Scientist: A tyrosine on one of the target's helices sits in the binding site, near small nonpolar and charged side chains. The target is a STAS domain-containing protein from Hymenobacter, possibly just one domain of it, and the binder is an antibody Fv.

The target sequence is: MLTVYCDQLPNSYLLILASERQATDPHALARALGRAGRSGKTSVWVDCSLLALADATPDTGLLLRAYHEAFAARGIEMVVAHASPELRQCLVGPRSKPGPALVDSLVDASNFKLLPALE

The starting binder is: VH: QVQLQQSGADLVRPGASVKLSCTASGFTSTNYLMHWVKQRPEQGLEWIGRILPGNGDTKYAPKFQDKATLTADTSSNTAYLQLSSLTSEDTAVYYCGRGLYLSSWGQGTTLTVSS VL: DIVMTQSQKLMSTSVGDRVSITCKASQIIEIHVAWYQQKPGQSPKPLIYLLDYRNTGVPDRFTGSGSGTDFTLTINNVQSDDLADYFCLQTYSAGYTFGAGTKLELK

Predicted starting complex, target first:
């Protein structure tokens, strides 16, 4: 099951998603996303490098997308690093409602520049 | 697609206990929340609790903490609701549901508690 | 416990109308609201989750909206098949809570 580690960076709130056998909170991601939205940061970074395939479920992807849309309405950017192919499929949105930015690593997230989404 | 099949209607006496079952079928490869919901005649829906079958972790609504016991058997994809010290107030339809957002529901089990 | 209040117990409408069913949470629950439809003798049918996401097979005329504590299920172009009980659910806390329900009937 998944657990979430949080850290605050100068302009970003970092979430590290990790698969742990003894994790007991099925709402851990939702609570962490809620805290990220209340942090005052303008960017939320989600690192999936420790997320096993078994925990990269459609529910995980849908929750990330739902919070991305809520954050975007408030001017908060979401960036997701190291998403598996399965999770990426859940995160990709249509052109009229695009999903979060997808990057290969946290270094790329820190250097991410807002470019107009390819319409 | 996940389907939830519940055990059949049951008629029991006051003071007894009963164990209701809910079996998931279809392609299921991950550990999901299983919920139980009570609905008395002409009444709304009451959330009883949920179980995470992979580790047995449970949460109960306060009203049901001394009434309900949730268990699960992952080898058969079956969740159970045990109700104890039955009274006429336990007469209801009991639903199981699956997932964080209760996106799949069983057909319901009618429990009648009568002398 | 988070209380979910559906202030309208019964609403009367006509086919083709636009109906808004409301639900208020006793605390901020962000986007963690779901909506269910139930007809007599049937299991509840999932309609909406995470504020405004429709479940598979739910027509576009069902929409969810709101924020924080105040939530609305809107049914556009009401059909006779939409006559049912409607329940909101909070999925924010570890203990879930339903609203008491709103019955939609024809005038």
């Amino acid at each position: 099951m998944l657990t979430v580690y949080c850290d605050q960076l100068p302009n970003s709130y970092l979430l590290i998603l990790a698969s742990e056998r003894q994790a007991t909170d099925p709402h851990a991601l939702a609570r962490a996303l809620g805290r990220a939205g209340r942090s005052g940061k303008t960017s939320v970074w989600v690192d999936c490098s420790l997320l096993a395939l078994a925990d990269a479920t459609p529910d995980t992807g849908l929750l990330l997308r739902a919070y991305h849309e809520a954050f975007a309405a408030r001017g908060i950017e979401m960036v997701v690093a190291h998403a598996s192919p399965e999770l990426r499929q859940c995160l990709v949105g249509p052109r009229s409602k695009p999903g979060p930015a997808l990057v290969d690593s946290l270094v790329d997230a820190s250097n991410f520049k807002l470019l107009p989404a390819l319409e | 697609q996940v389907q939830l099949q519940q055990s059949g209607a049951d008629l029991v006496r006051p003071g007894a206990s009963v164990k209701l079952s809910c079996t998931a079928s279809g392609f299921t490869s991950t550990n999901y929340l299983m919920h139980w919901v009570k609905q008395r005649p002409e009444q709304g829906l009451e959330w009883i609790g949920r179980i995470l079958p992979g580790n047995g972790d449970t949460k109960y609504a306060p009203k049901f903490q001394d009434k309900a016991t949730l268990t699960a058997d992952t080898s058969s994809n079956t969740a159970y609701l045990q109700l104890s010290s039955l009274t006429s107030e336990d007469t209801a339809v009991y639903y199981c549901g699956r997932g964080l957002y209760l996106s799949s529901w069983g057909q319901g089990t009618t429990l009648t508690v009568s002398s | 416990d988070i209380v979910m209040t559906q202030s309208q117990k019964l609403m009367s409408t006509s086919v083709g109308d636009r109906v808004s069913i409301t639900c208020k949470a006793s605390q901020i629950i962000e986007i963690h609201v779901a909506w269910y439809q139930q007809k007599p003798g049937q299991s509840p049918k999932p309609l909406i989750y995470l504020l405004d996401y429709r479940n598979t097979g739910v027509p576009d005329r069902f929409t969810g909206s709101g924020s924080g504590t105040d939530f609305t299920l809107t049914i556009n172009n009401v059909q006779s098949d939409d006559l049912a009980d409607y329940f909101c659910l909070q999925t924010y806390s570890a203990g879930y809570t339903f609203g008491a329900g709103t019955k939609l009937e024809l005038k």

How do they meet?

Colleague: Every structure and outcome here is computed by a model, and none is measured experimentally. Numbering runs sequentially along each chain; H: and L: mark the heavy and light chains, and target residues have no prefix. That tyrosine, Tyr67, hydrogen-bonds with L:Glu30 and L:His32. Nearby, the light chain covers Leu62, Leu63 and Ala66. Elsewhere, H:Leu33 and H:Leu100 rest against Pro26, and L:Tyr96 against His27.

Scientist: What happens on changing L:tyrosine 92 to valine, in CDR-L3?

Colleague: Predicted affinity falls. The tyrosine only grazes Arg31 and Arg38, yet with valine the binder cannot be placed reliably. Such faint contacts don't explain the loss. The starting sequence remains the working design.

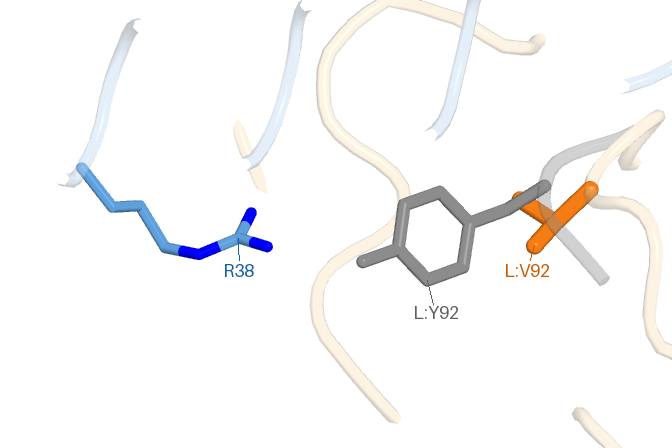
L:tyrosine 92 to valine is shown near Arg38, with the old side chain gray, the new one orange and the target blue. Dashes in these pictures mark polar contacts in a single prediction; a bond that most other predictions lack is treated as absent in the text.

Scientist: How about H:tyrosine 32 to lysine, L:isoleucine 31 to valine and L:tyrosine 53 to leucine together?

Colleague: That variant is expected to be a much weaker binder, and it is dropped. Beforehand, H:Tyr32 in CDR-H1 brushes Asp59, L:Ile31 in CDR-L1 lies against Ala66 and Tyr67, and L:Tyr53 in CDR-L2 covers Ala66. Afterward there is no dependable bound arrangement, and no single edit can be blamed.

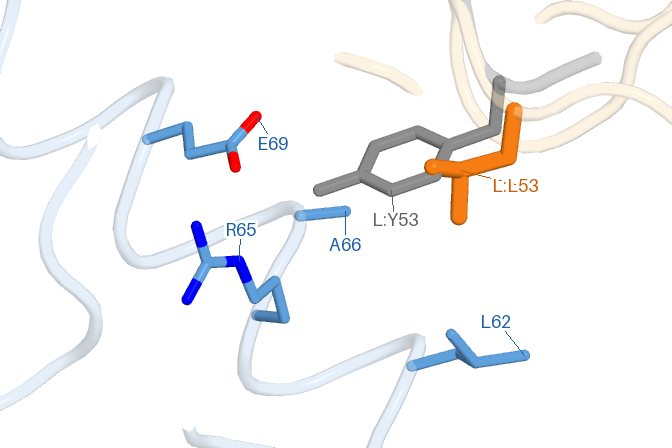
L:tyrosine 53 to leucine is shown with Leu62, Arg65, Ala66 and Glu69.

Scientist: And L:threonine 91 to histidine, in CDR-L3?

Colleague: Predicted affinity rises, so the histidine enters the working design. Old and new side chains alike make only marginal contact with His27, which leaves the gain unexplained.

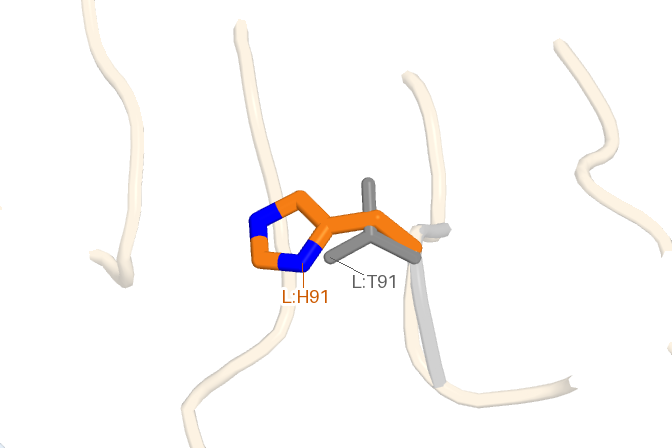
L:threonine 91 to histidine is shown, with no target residue near enough to draw.

Scientist: What about combining H:leucine 100 to arginine, L:tyrosine 53 to histidine and L:tyrosine 96 to asparagine?

Colleague: The combination is predicted to destabilize the complex severely and is not kept. In the working design, H:Leu100 in CDR-H3 meets Pro26, L:Tyr53 spans Leu62, Ala66 and Arg95, and L:Tyr96 in CDR-L3 meets His27. The variant has no trustworthy placement. Making these packing residues more polar at once may be the cause, but their effects can't be separated.

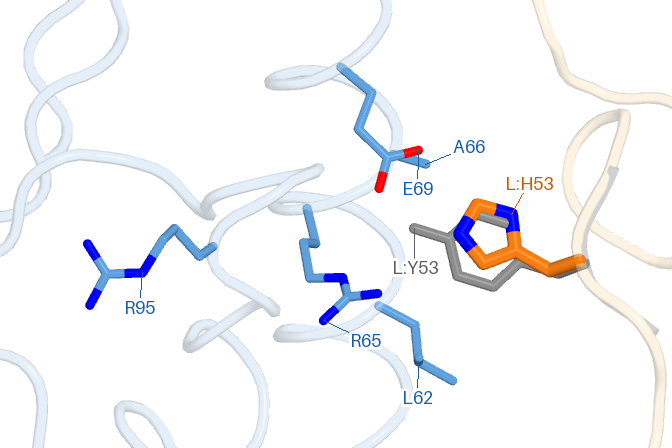
L:tyrosine 53 to histidine is shown with Leu62, Ala66, Glu69 and Arg95.

Scientist: What does H:tyrosine 101 to phenylalanine do in CDR-H3?

Colleague: The variant is predicted to bind more tightly and becomes the working design. Tyrosine hardly reaches Asp59 and Leu63, whereas phenylalanine settles against both and against Leu62. Losing the hydroxyl probably lets the ring sit closer to the leucines without burying a polar group. Its neighbor H:Leu100 shifts from Pro26 to Leu63.

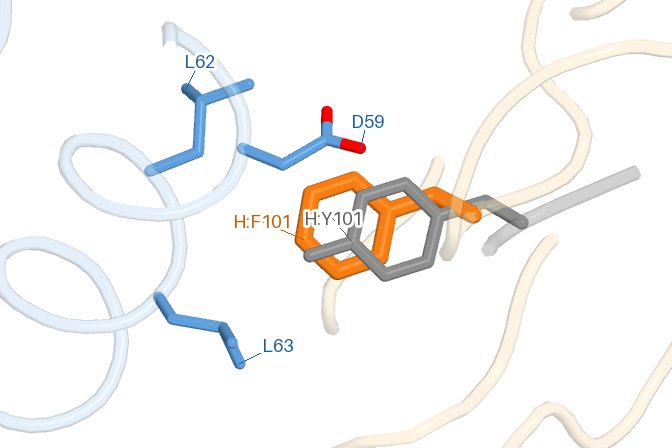
H:tyrosine 101 to phenylalanine is shown with Asp59, Leu62 and Leu63.

Scientist: In CDR-L1, how does L:histidine 32 to aspartate fare?

Colleague: Predicted affinity is higher, and the edit carries forward. Like histidine, aspartate both touches and hydrogen-bonds with Tyr67; a carboxylate is a good acceptor for a tyrosine hydroxyl. L:Glu30 gives up its own bond to Tyr67 and gains contact with Gly34, while L:Tyr96 and the backbone of L:Ser93 form hydrogen bonds to His27. The benefit may come from this wider rearrangement.

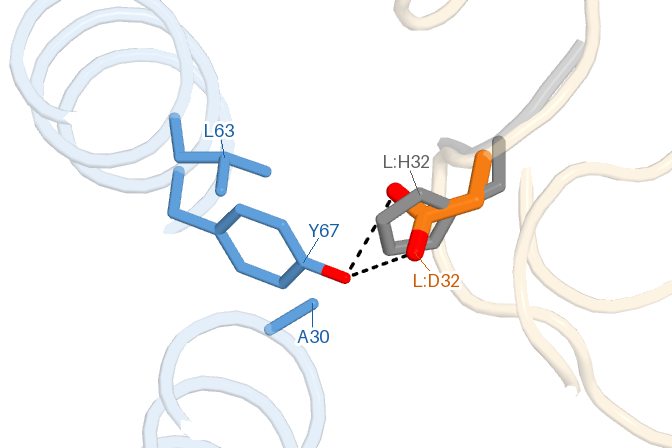
L:histidine 32 to aspartate is shown with Ala30, Leu63 and Tyr67.

Scientist: What about L:tyrosine 53 to lysine on its own?

Colleague: Predicted affinity falls sharply, so tyrosine stays. It lies across Leu62, Ala66 and Arg95 and hydrogen-bonds to Glu69 and the Ala66 backbone. Lysine forms a salt bridge with Glu69 but packs only against Ala66. A charge pair apparently cannot replace the broad ring and its hydroxyl.

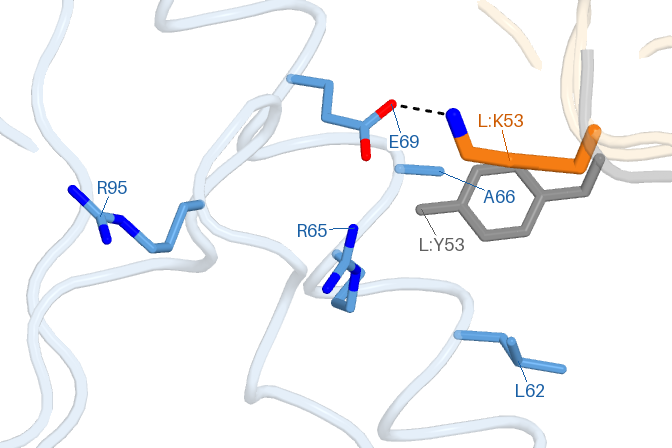
L:tyrosine 53 to lysine is shown with Leu62, Ala66, Glu69 and Arg95.

Scientist: Suppose the edits are H:leucine 33 to threonine, H:leucine 100 to aspartate and L:leucine 50 to tyrosine?

Colleague: That variant is predicted to bind more weakly and is set aside. In CDR-H1, H:Thr33 only skims Pro26, where leucine packs. H:Asp100 loses the leucine's contacts with His27 and Leu63 and merely brushes Pro26 and Asp59. In CDR-L2, L:Tyr50 covers Leu62, Leu63 and Ala66, as leucine does. L:Ile31 gains Ala70, but H:Phe101 loses Leu63 and L:Ser93 its bond to His27. Reduced nonpolar packing is a plausible cause, though no edit is isolated.

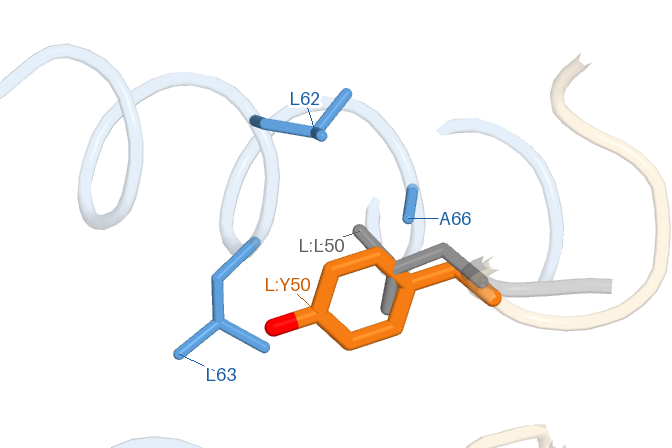
L:leucine 50 to tyrosine is shown with Leu62, Leu63 and Ala66.

Scientist: And H:aspartate 57 to asparagine with L:isoleucine 31 to valine and L:serine 93 to glutamate?

Colleague: Together they are predicted to stabilize the complex, and all three join the working design. In CDR-H2, H:Asn57 rests against Thr24, which aspartate scarcely reaches. L:Val31 keeps the contacts with Ala66 and Tyr67. L:Glu93 loses the backbone bond to His27 and only grazes His27 and Arg31. Meanwhile H:Arg50 gains a hydrogen bond to the Thr24 backbone, and L:Tyr92 meets Ala30. A closer fit around Thr24 may help, but the credit belongs to the set.

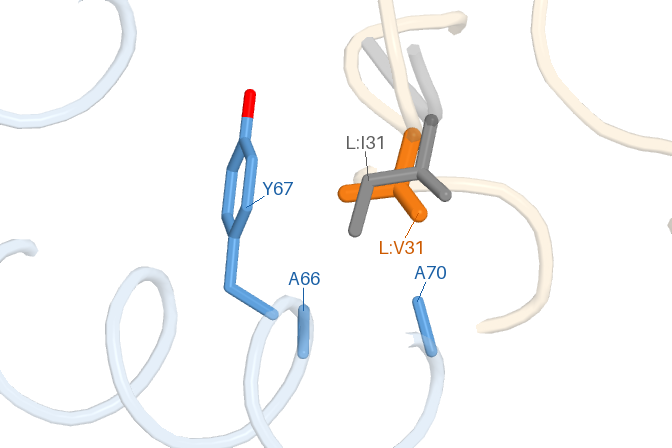
L:isoleucine 31 to valine is shown with Ala66, Tyr67 and Ala70.

Scientist: What comes of L:valine 31 to isoleucine, L:glutamate 93 to aspartate and L:alanine 94 to glutamate?

Colleague: Predicted affinity is about the same, and the working design stands. L:Ile31 touches the same residues as valine. In CDR-L3, L:Asp93 makes a salt bridge with Arg31, and L:Glu94 trades a backbone bond to His27 for packing against Pro26 and His27. H:Tyr32 also reaches Thr57, the H:Leu100 backbone bonds to Asp59, and L:Tyr53 bonds to the Ala66 backbone. Added contacts need not mean tighter predicted binding.

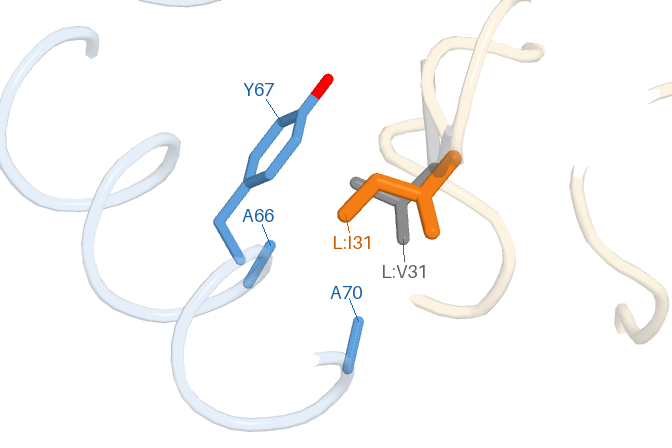
L:valine 31 to isoleucine is shown with Ala66, Tyr67 and Ala70.

Scientist: And L:valine 31 to isoleucine alone?

Colleague: Predicted affinity is essentially unchanged, so valine stays. Either branched side chain covers Ala66 and Tyr67, suggesting that the extra carbon is dispensable. The H:Leu100 backbone gains a bond to Asp59 and L:Tyr53 leans on Glu69, with no evident benefit. This hints that the earlier gain comes from H:Asn57, L:Glu93 or both.

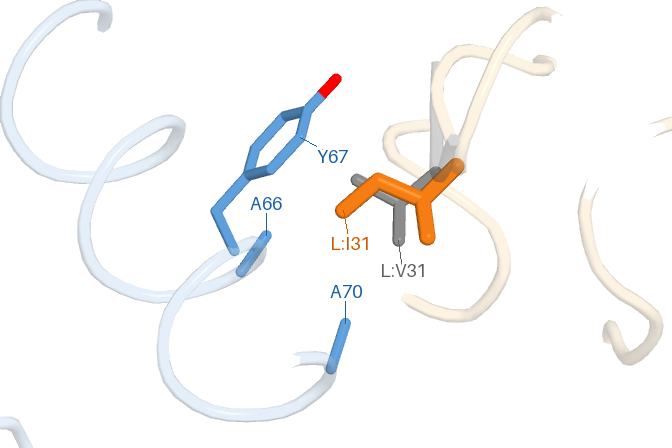
The single edit L:valine 31 to isoleucine is shown beside Ala66, Tyr67 and Ala70.

Scientist: How does H:leucine 52 to asparagine do, in CDR-H2?

Colleague: It is expected to make neither a stronger nor a weaker binder, and leucine is retained. Leucine touches Met1 and Thr24, while asparagine keeps only Met1, and the H:Leu100 backbone again bonds to Asp59. The position seems to tolerate a polar residue of similar size.

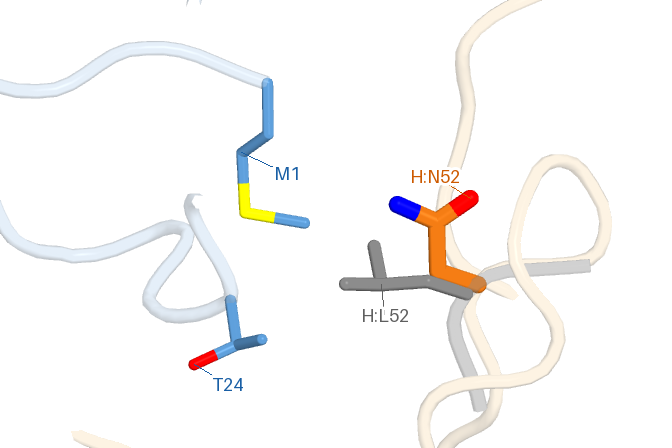
H:leucine 52 to asparagine is shown with Met1 and Thr24.

Scientist: What about L:glutamate 30 to aspartate, in CDR-L1?

Colleague: Predicted affinity holds roughly level, and glutamate remains. Both acids pair with Arg38 and touch Tyr67. The shorter one loses Gly34, and the contacts of H:Arg50 with the Thr24 backbone and L:Tyr92 with Ala30 disappear. Keeping the salt bridge may matter more than side-chain length.

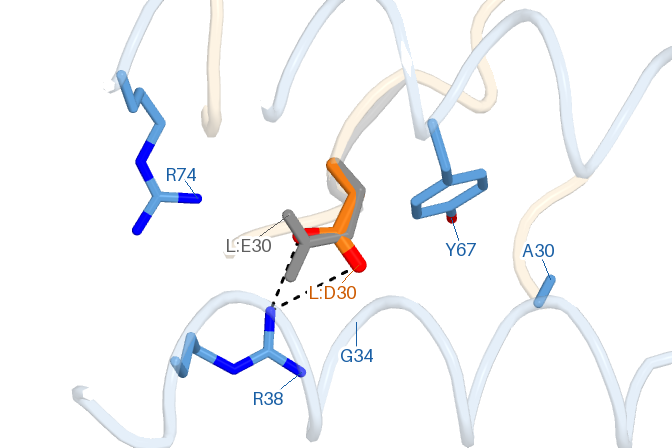
L:glutamate 30 to aspartate is shown with Gly34, Arg38 and Tyr67.

Scientist: And L:aspartate 52 to asparagine, in CDR-L2?

Colleague: Predicted affinity is lower, so the edit is discarded. Aspartate sits near the like-charged Glu69 but also forms a salt bridge with Arg95. Asparagine makes no lasting contact with the target. The attraction to Arg95 probably outweighs the repulsion from Glu69.

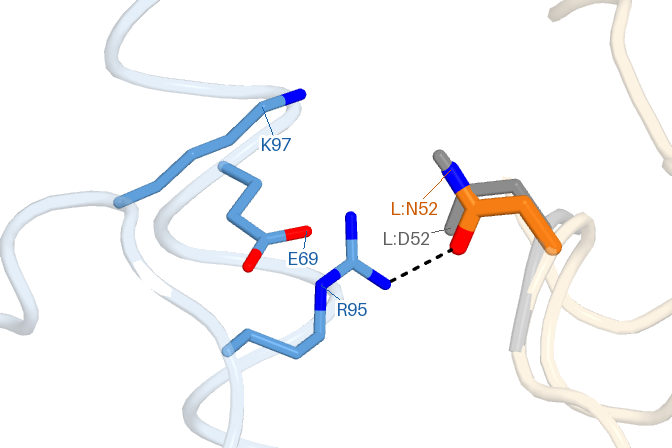
L:aspartate 52 to asparagine is shown with Glu69, Arg95 and Lys97.

Scientist: What does L:tyrosine 53 to lysine do in the present working design?

Colleague: The variant is predicted to bind far more weakly and is not adopted. Lysine pairs with Glu69 but loses the ring's packing against Leu62, Ala66 and Arg95, and it approaches the positive Lys97. L:Asp52 also loses its bridge to Arg95. Charge repulsion may be compounding the lost packing.

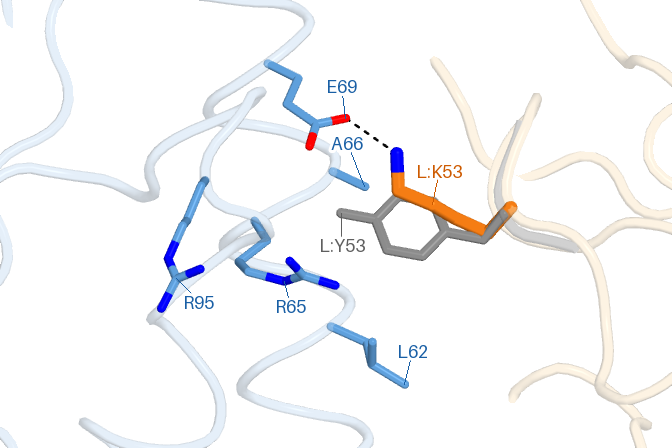
L:tyrosine 53 to lysine is shown among Leu62, Arg65, Ala66, Glu69 and Arg95.

Scientist: How about H:leucine 100 to glycine?

Colleague: Predicted affinity falls steeply, and leucine stays. It lies against Pro26 and His27, whereas the glycine variant finds no reliable position on the target. Glycine removes the side chain and may also loosen CDR-H3; either could account for the loss.

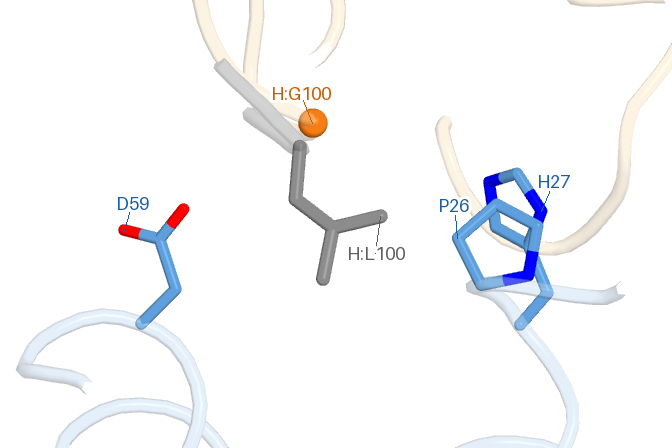
H:leucine 100 to glycine is shown with Pro26, His27 and Asp59, the variant overlaid on the earlier design's pose.

Scientist: And L:aspartate 52 to serine?

Colleague: That is expected to be a weaker binder, so aspartate is kept. Serine only brushes Glu69 and cannot form the salt bridge with Arg95, and L:Tyr53 loses its contact with Arg95 too. With asparagine also lowering predicted affinity, the negative charge looks like the useful feature.

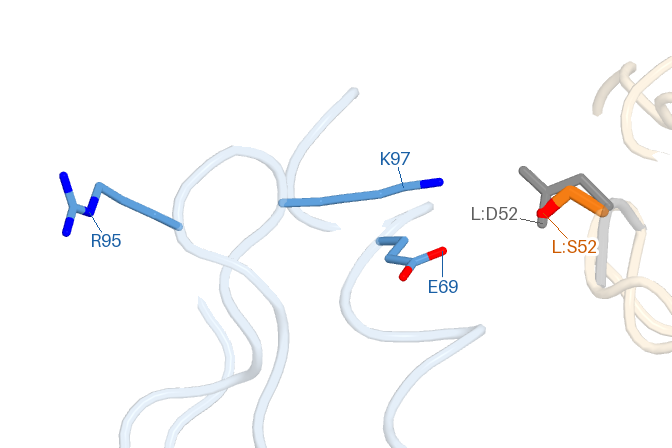
L:aspartate 52 to serine is shown with Glu69, Arg95 and Lys97.

Scientist: Which design comes out best overall?

Colleague: The one carrying H:aspartate 57 to asparagine, H:tyrosine 101 to phenylalanine, L:isoleucine 31 to valine, L:histidine 32 to aspartate, L:threonine 91 to histidine and L:serine 93 to glutamate. Its predicted affinity is far higher than the starting design's, and its interface is modelled with confidence.

Its sequence is: VH: QVQLQQSGADLVRPGASVKLSCTASGFTSTNYLMHWVKQRPEQGLEWIGRILPGNGNTKYAPKFQDKATLTADTSSNTAYLQLSSLTSEDTAVYYCGRGLFLSSWGQGTTLTVSS VL: DIVMTQSQKLMSTSVGDRVSITCKASQIIEVDVAWYQQKPGQSPKPLIYLLDYRNTGVPDRFTGSGSGTDFTLTINNVQSDDLADYFCLQHYEAGYTFGAGTKLELK

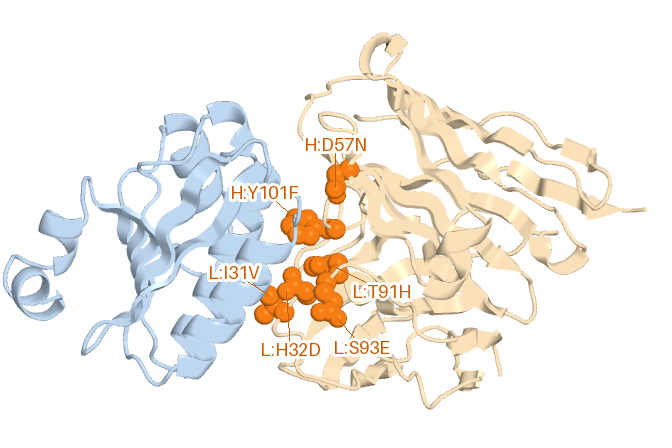
The whole final complex is shown with the target pale blue, the binder pale orange and the side chains that differ from the start as orange spheres.

Scientist: So what does this target want from a binder?

Colleague: The predictions favor nonpolar and aromatic cover over Leu62, Leu63 and Ala66, supplied by H:Phe101, L:Leu50 and L:Tyr53, the last also bonding to Glu69. At Pro26 and His27 they favor a hydrophobic side chain such as H:Leu100, accompanied by H:Leu33 and L:Tyr96, although those two and L:Leu50 are never edited alone. Tyr67 suits L:Asp32 as a hydrogen-bond partner, with valine or isoleucine at L:31.

Around these patches, the favored designs pair either acid at L:30 with Arg38, and L:Asp52 with Arg95. L:His91 is preferred for unclear reasons, and H:Asn57 and L:Glu93 as part of a set. The predictions argue against trading the L:Tyr53 ring for lysine, neutralizing L:Asp52, removing the H:Leu100 side chain, shrinking L:Tyr92 to valine, or making several packing residues polar at once.